A lysine on an exposed strand marked the binding site on this CooT family nickel-binding protein from Thermoplasmata, and the starting antibody Fv surrounded it with polar groups. All structures and binding effects described here were computed, and experiments might show otherwise.

Target sequence: MCEFTVYVDGHEDSDIVATSVIKTVVKPDCIVLMNTAGKVVKVPNARITKVDTIMTELILETCEA

Starting Fv: VH: QVQLVQSGAEVKKPGSSVKVSCKASGGSLDEFIISWVRQAPGQGLEWMGWINPGGWFKNYAQKFQGRVIITADESSNTAYMELNSLKSEDTAVYYCAKNATEYNPNVVIIPTDLLSIWGQGTMVTVSS VL: DIVLTQTPLSLPVSLGDQASISCRSSQSISESNGFSYVHWYLQKPGQSPKLLIYKTSDRFSGVPDRFSGSGSGTDFTLKISRVEAEDLGVYFCSQDSYTAPSTFGAGTKLELK

Folding the sequences together gives this model.
Amino acid sequence: MCEFTVYVDGHEDSDIVATSVIKTVVKPDCIVLMNTAGKVVKVPNARITKVDTIMTELILETCEA
Amino acid sequence: QVQLVQSGAEVKKPGSSVKVSCKASGGSLDEFIISWVRQAPGQGLEWMGWINPGGWFKNYAQKFQGRVIITADESSNTAYMELNSLKSEDTAVYYCAKNATEYNPNVVIIPTDLLSIWGQGTMVTVSS
Amino acid sequence: DIVLTQTPLSLPVSLGDQASISCRSSQSISESNGFSYVHWYLQKPGQSPKLLIYKTSDRFSGVPDRFSGSGSGTDFTLKISRVEAEDLGVYFCSQDSYTAPSTFGAGTKLELK
């Protein structure tokens, strides 16, 4: 199972907003993430800037960044 | 204010299926998570699964995987829970409930089992 | 899975008493953001459960301030400072941890002596 680590506005450990992410949905005003336990994280006003399937990382950037 | 109104009580035979409806009013089903929880007579609460009715996410408790189907119909603002291969142990009150949304300006954690609004419950009795 | 053990299972009280209900988890419930997502519900006879306390100590809208929640790690407590007749029923704790599926405690019945 591909489980992603999701970062917002950076790539440091302190920029991690969600781990073990298995589903991602892009909505007009946010990005919604679901982990292996069925827990949901919503990141307002963000877009995906990088998907790395080898490192299993997803990089988001907020509009304010 | 959001309200959840469930379909009426049902009596079922073992081996059959039941489909319980949960109609939302006062808000669009697309904007929140609906969870399903059951309670056998005289017993505690048991989480079954949830759906984000935008059609994007759903999750089932491991105990019910393969027997439960949770769906939503946005045009009727109604969520559904179908439980197949019914057994006498499935006799319970089945509740739908809406999550409470918690907001953080940078990240919003949506607690899928923080259940702020509950339907009235639907008694399903499984007997021969 | 995280098991929540509630004690006592039955708590007989007189009106006006202080009541204390324990919820203990089989493993620590603490998120990286510093919160513990432990919630409390009250189910009055013949009714659906209603949310009382979320995130360990936050009162849901309309919940009287005689209800308070506290705890950390594996030990969580719901207290009622002065029990009223409308507080009678079964209290359930739940946990909503990021790393594990959510679970409910078995309930504590608050009833008159």
């Amino acid at each position: 199972m591909c489980e992603f680590t999701v970062y917002v506005d950076g790539h440091e450990d302190s920029d991690i907003v969600a781990t073990s992410v298995i589903k991602t949905v892009v909505k007009p005003d946010c990005i919604v993430l679901m982990n292996t336990a069925g827990k949901v994280v919503k990141v307002p006003n963000a877009r995906i800037t990088k998907v790395d399937t080898i490192m299993t990382e997803l990089i988001l950037e907020t509009c304010e960044a | 204010q959001v309200q959840l109104v469930q379909s009426g009580a049902e009596v079922k035979k073992p081996g059959s299926s039941v489909k319980v409806s949960c109609k939302a009013s006062g808000g669009s089903l697309d904007e929140f998570i609906i969870s399903w929880v059951r309670q056998a007579p005289g017993q505690g609460l048991e989480w079954m699964g949830w759906i984000n009715p935008g059609g994007w996410f759903k999750n089932y408790a491991q105990k019910f995987q393969g027997r439960v189907i949770i769906t939503a119909d946005e045009s009727s603002n109604t969520a559904y829970m179908e439980l197949n291969s019914l057994k006498s142990e499935d006799t319970a009150v089945y509740y739908c409930a809406k999550n409470a949304t918690e907001y953080n300006p940078n990240v919003v954690i949506i607690p899928t089992d923080l259940l702020s609004i509950w339907g009235q419950g639907t008694m399903v009795t499984v007997s021969s | 899975d995280i098991v929540l053990t509630q004690t006592p299972l039955s708590l007989p009280v007189s009106l006006g008493d202080q009541a204390s209900i324990s919820c203990r988890s089989s493993q620590s419930i603490s998120e990286s953001n510093g919160f513990s997502y432990v919630h409390w519900y009250l189910q009055k006879p013949g009714q659906s459960p209603k949310l009382l306390i979320y995130k360990t100590s936050d009162r849901f809208s309309g919940v009287p301030d005689r209800f308070s929640g506290s705890g950390s790690g594996t030990d969580f407590t719901l207290k009622i400072s002065r029990v009223e007749a409308e507080d009678l029923g079964v209290y359930f704790c739940s946990q909503d941890s990021y790393t594990a599926p959510s679970t409910f405690g078995a309930g504590t019945k608050l009833e008159l002596k």

Residues were numbered sequentially along each chain. The lysine, target Lys39, formed salt bridges with heavy-chain Asp113 and light-chain Asp96. Heavy-chain Trp50 and Phe57 covered a hydrophobic patch around target Met34, while light-chain Tyr98 lay against target Thr19 and Asn35. Each step mutated the incumbent, the best design so far, and was compared with it.

The first step, light-chain N33R/G34F/V38I, greatly increased predicted affinity and became the incumbent. None of these CDR-L1 positions had held a steady contact. Now Arg33 formed a salt bridge with target Asp13 and rested on Ile16, and Phe34 covered target Val17, Ala18 and Thr19. Light-chain Ile38 made no lasting contact. The added charge pairing and nonpolar burial probably both helped.

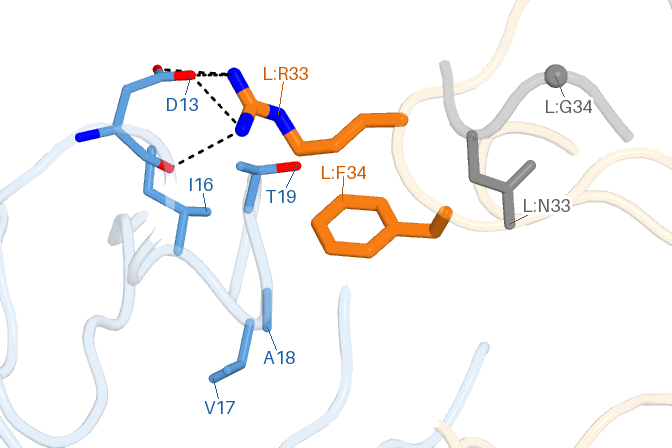
Light-chain N33R/G34F near target Asp13 and Ile16 to Thr19, with the old binder overlaid on the new pose, old side chains gray, new ones orange and target residues blue. The close-ups each come from a single predicted structure, whose polar contacts are dashed; a bond that most other predictions lack is treated as absent in the text.

Heavy-chain F57Y/N59D with light-chain Y98N was computed to be strongly unfavorable. Heavy-chain Phe57 had lain across target Val25, Val32, Leu33 and Met34, and light-chain Tyr98 had hydrogen-bonded to the target Thr19 backbone; heavy-chain Asn59 only grazed the surface. The variant could not be placed reliably on the target, so disruption of either aromatic site remained a conjecture.

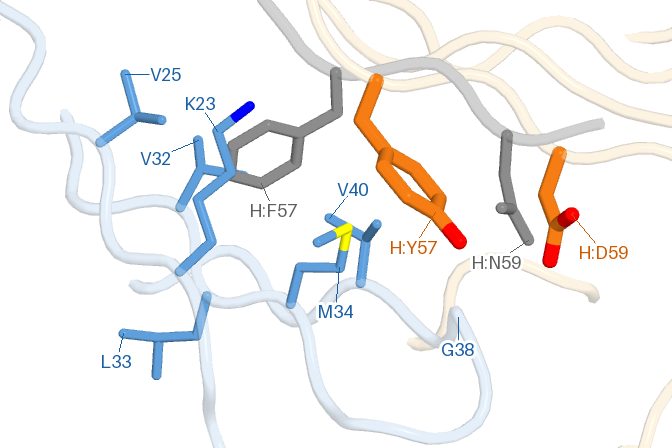
Heavy-chain F57Y/N59D near target Val25, Val32, Met34 and Gly38.

With heavy-chain P111Y, the Fv was predicted to bind more tightly, and the mutation was kept. This CDR-H3 proline had leaned on target Val40 and Val41. Tyrosine still touched Val40 and added a backbone hydrogen bond to it, while heavy-chain Glu31 gained a salt bridge to target Lys42. Proline lacks an amide hydrogen, so its removal plausibly let the loop pair with the target strand.

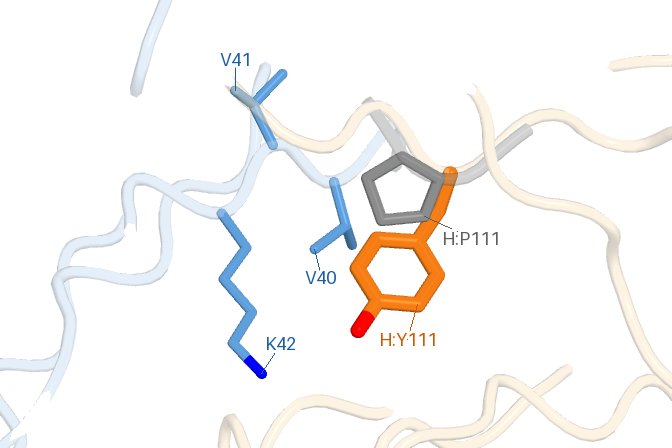
Heavy-chain P111Y beside target Val40, Val41 and Lys42.

Heavy-chain N106G/I110E plus light-chain F34L sharply decreased predicted affinity. Heavy-chain Glu110 paired with target Lys42, but Glu31 lost its bridge to that lysine, and Gly106 gave up contacts with target Ser14 and Val17. Light-chain Leu34 only brushed target Val17, where phenylalanine had spanned Val17 to Thr19. These losses apparently outweighed the new pairing.

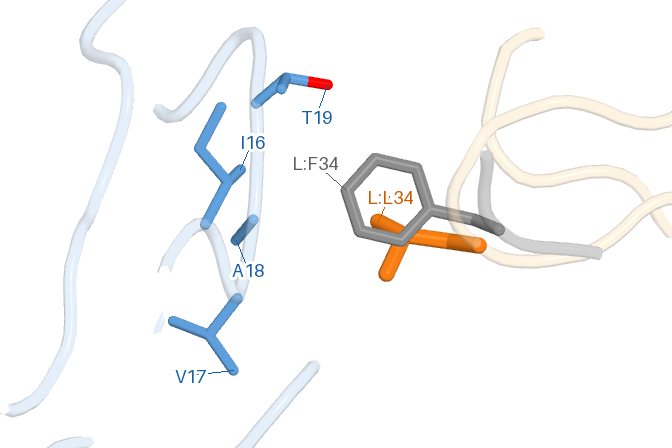
Light-chain F34L beside target Val17, Ala18 and Thr19.

Heavy-chain Y111S with light-chain P101Q/S102T left predicted affinity essentially unchanged, and the incumbent stayed. Heavy-chain Ser111 retained the backbone bond to target Val40 and added a side-chain hydrogen bond, suggesting that a ring was not essential. In CDR-L3, Thr102 lost the serine's hydrogen bond to target Lys39, and Gln101 remained peripheral.

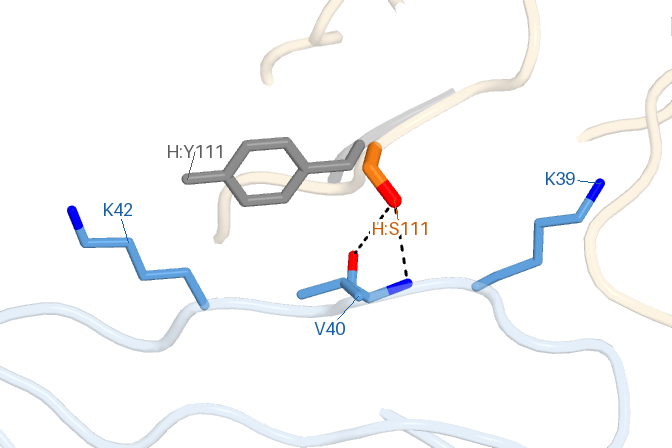
Heavy-chain Y111S near target Lys39, Val40 and Lys42.

The light-chain F35I variant was predicted to bind more weakly. The phenylalanine had only skimmed target Lys39, and isoleucine made no steady contact. So small a change explained little, although the ring may have supported the CDR-L1 conformation.

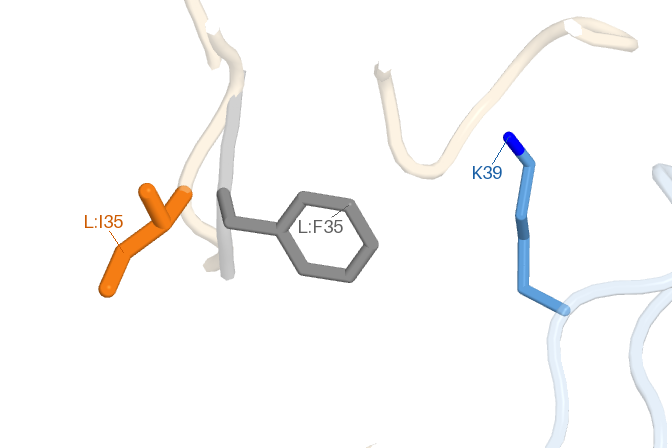
Light-chain F35I near target Lys39.

Combining heavy-chain I33G/F57W with light-chain F34K produced a large decrease in predicted affinity. Heavy-chain Trp57 reached the same target residues as phenylalanine, but Gly33 left target Val40, and Trp50 lost its packing against target Met34 and Gly38. Light-chain Lys34 abandoned the target's Val17 to Thr19 patch, a largely nonpolar surface probably ill suited to a charge.

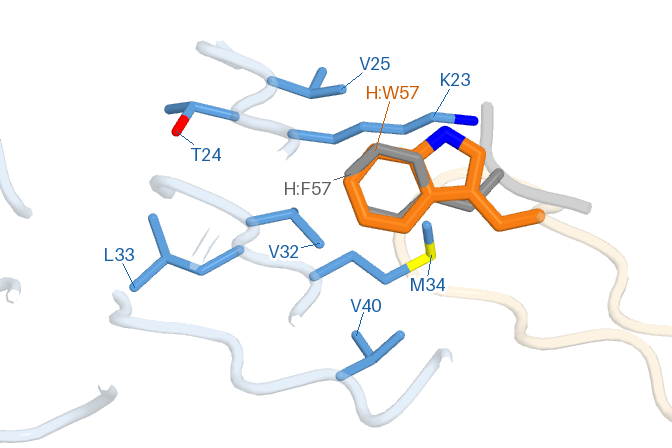
Heavy-chain F57W against target Lys23, Val25, Val32, Met34 and Val40.

Heavy-chain V108I/I109V with light-chain S97N was computed to be about neutral and was not retained. Heavy-chain Ile108 met target Val17, Val41 and Val43 just as valine had. Heavy-chain Val109 lost target Pro44 but kept its backbone bond to Lys42, and light-chain Asn97 kept its own to target Lys39. Such main-chain bonds would be expected to tolerate conservative mutations.

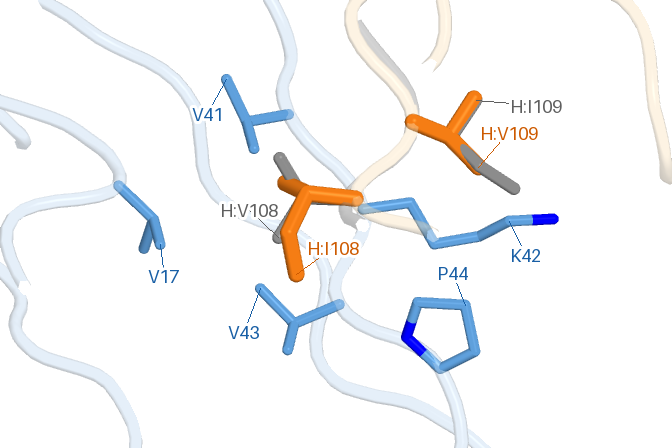
Heavy-chain V108I/I109V near target Val17 and Val41 to Pro44.

After heavy-chain N106D/V107G/I110F, predicted affinity increased, giving a new incumbent. Phe110 settled against target Val41, which isoleucine had scarcely reached. Asp106 lost the asparagine's contacts with target Ser14 and Val17, and Gly107 stayed marginal. The larger nonpolar side chain was a likely contributor, though it was not tested alone.

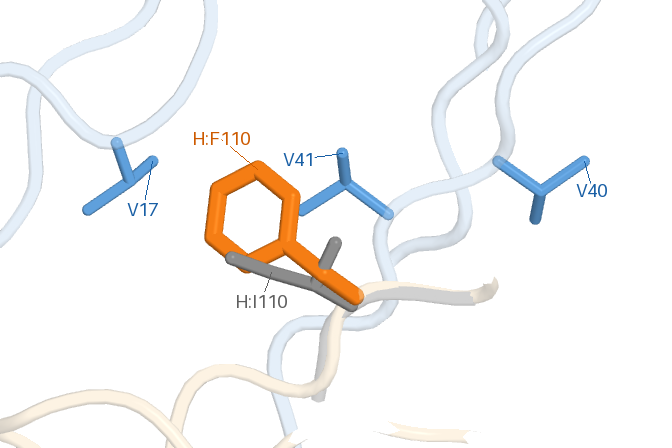
Heavy-chain I110F near target Val17, Val40 and Val41.

Light-chain F35Y made no appreciable difference to predicted affinity and was set aside. Tyrosine grazed target Lys39 as phenylalanine had. Together with the isoleucine result, this suggested that an aromatic ring mattered here and a hydroxyl did not.

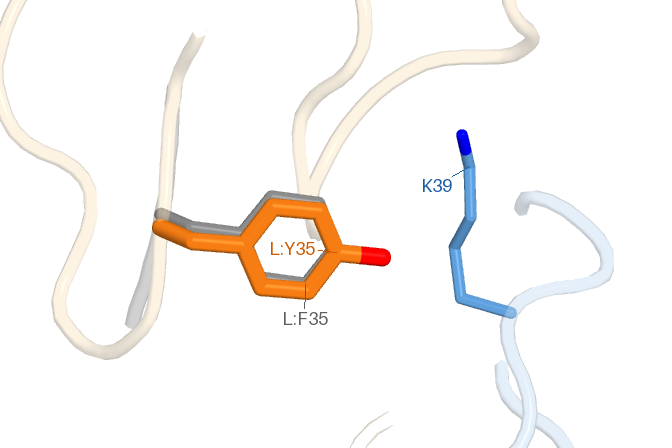
Light-chain F35Y near target Lys39.

Heavy-chain K58D/D106R with light-chain T99D was computed to be favorable and replaced the incumbent. Where aspartate had made no stable contact, heavy-chain Arg106 formed a salt bridge with target Asp15 and hydrogen-bonded to the backbone of Val8 and Ser14. Heavy-chain Asp58 and light-chain Asp99 only brushed the target. A positive charge facing this acidic stretch offered the most direct explanation.

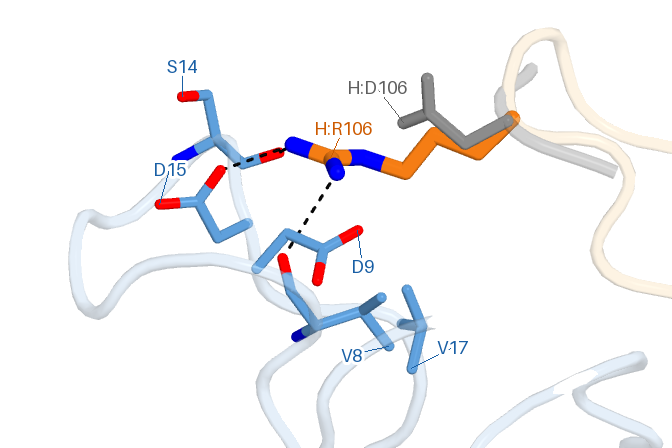
Heavy-chain D106R near target Val8, Asp9, Ser14 and Asp15.

For heavy-chain I33M/W56G/T101V, predicted affinity held roughly level, so the incumbent stood. Met33 lost target Val40, Gly56 lost the tryptophan's packing on target Val32, Val40 and Lys42, and position 101 remained out of contact. The contacts did not explain why these losses were tolerated.

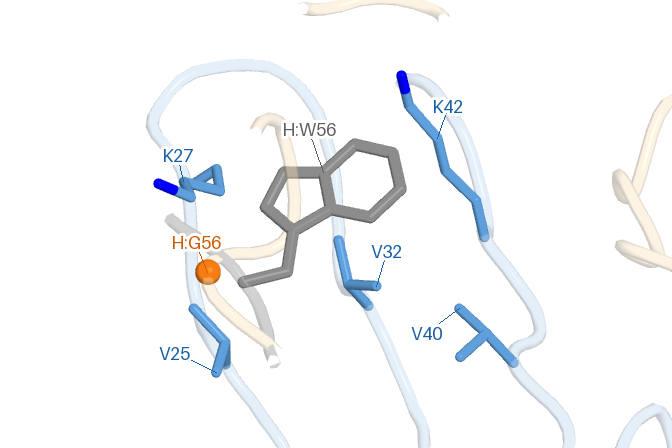
Heavy-chain W56G near target Val32, Val40 and Lys42.

Heavy-chain Y111F was predicted to bind about as tightly as the incumbent and was not adopted. Both the packing and the backbone bond to target Val40 persisted. As with serine, the result pointed to the main chain as the useful feature.

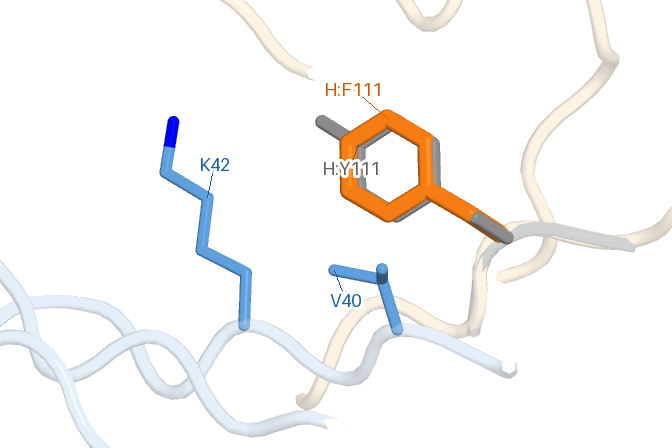
Heavy-chain Y111F beside target Val40 and Lys42.

Heavy-chain E31V/I33V/F110Y had little net effect on predicted affinity, leaving the incumbent in place. Val31 forfeited the salt bridge to target Lys42, and Val33 drew back from target Val40. Tyr110 kept its ring on target Val41 and hydrogen-bonded to the Val17 backbone. Gains and losses may have cancelled, or each may have been minor.

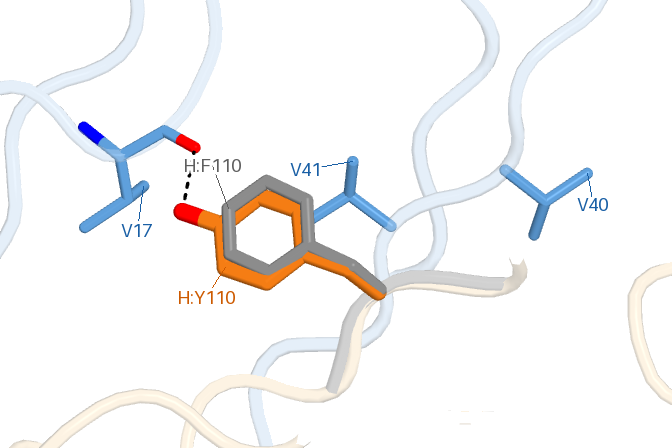
Heavy-chain F110Y near target Val17, Val40 and Val41.

With heavy-chain I33Y/R106K/V108F, predicted affinity decreased. Tyr33 still touched target Val40, and Phe108 extended to target Val8. Lys106, however, held only the target Ser14 backbone and lost Asp15, suggesting that arginine's reach and branched hydrogen-bonding group mattered beyond its charge. The bulkier rings may also have shifted their neighbors, since heavy-chain Trp50 lost its hydrogen bond to target Gly38.

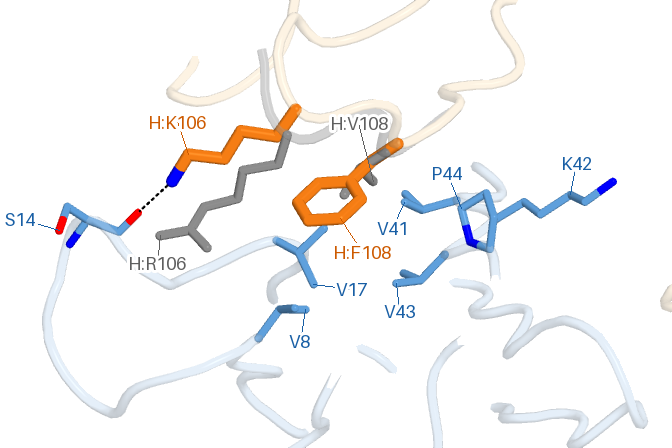
Heavy-chain R106K/V108F near target Val8, Ser14, Val17 and Val43.

Heavy-chain F110L with light-chain R33G/D99N was computed to be unfavorable. Heavy-chain Leu110 fell short of firm contact with target Val41, and light-chain Gly33 lost target Asp13 and Ile16; light-chain Asn99 remained peripheral. Either loss could have accounted for the decline.

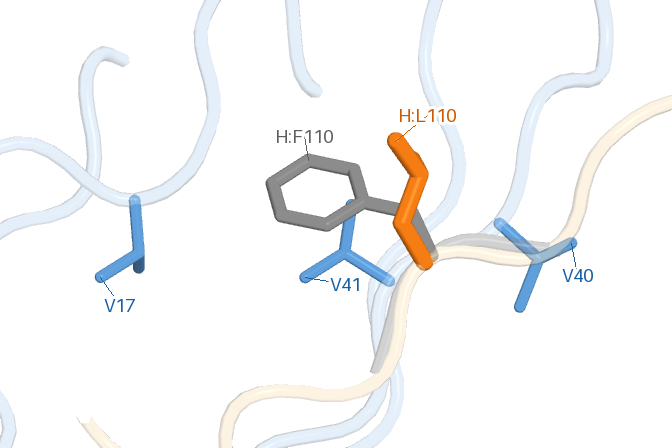
Heavy-chain F110L near target Val17, Val40 and Val41.

The best design overall carried heavy-chain K58D/N106R/V107G/I110F/P111Y and light-chain N33R/G34F/V38I/T99D. It was predicted to bind far more tightly than the starting Fv, with a confidently modelled interface.

Final Fv: VH: QVQLVQSGAEVKKPGSSVKVSCKASGGSLDEFIISWVRQAPGQGLEWMGWINPGGWFDNYAQKFQGRVIITADESSNTAYMELNSLKSEDTAVYYCAKNATEYNPRGVIFYTDLLSIWGQGTMVTVSS VL: DIVLTQTPLSLPVSLGDQASISCRSSQSISESRFFSYIHWYLQKPGQSPKLLIYKTSDRFSGVPDRFSGSGSGTDFTLKISRVEAEDLGVYFCSQDSYDAPSTFGAGTKLELK

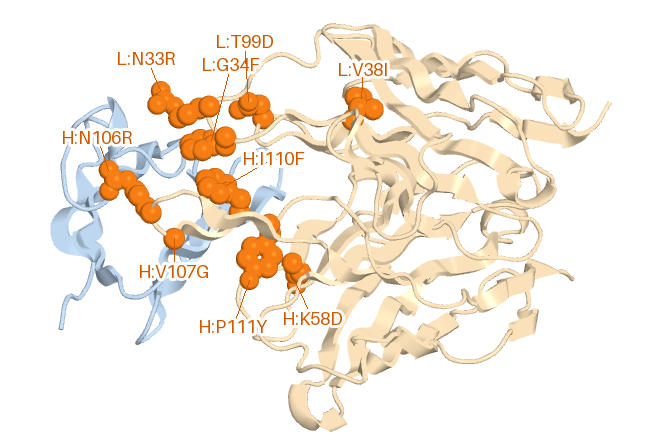
The final complex, with the target pale blue, the binder pale orange and side chains differing from the start shown as orange spheres.

The predictions favored a binder that paired along the target strand at Val40 and Lys42, using the backbone of heavy-chain 111 and 109, while heavy-chain Asp113 and light-chain Asp96 held target Lys39. The best designs also placed arginines at light-chain 33 and heavy-chain 106, opposite target Asp13 and Asp15. Aromatic side chains suited light-chain 34 over target Val17 to Thr19, heavy-chain 110 against target Val41, and light-chain 35. Heavy-chain Trp50 and Phe57 and light-chain Tyr98 stayed on the surface around target Met34 and Asn35.

The predictions argued against proline at heavy-chain 111 and isoleucine at light-chain 35. With less certainty, because these mutations came in groups, they also disfavored replacing either arginine, putting leucine or a charge at light-chain 34 or heavy-chain 110, and altering heavy-chain Phe57 or light-chain Tyr98.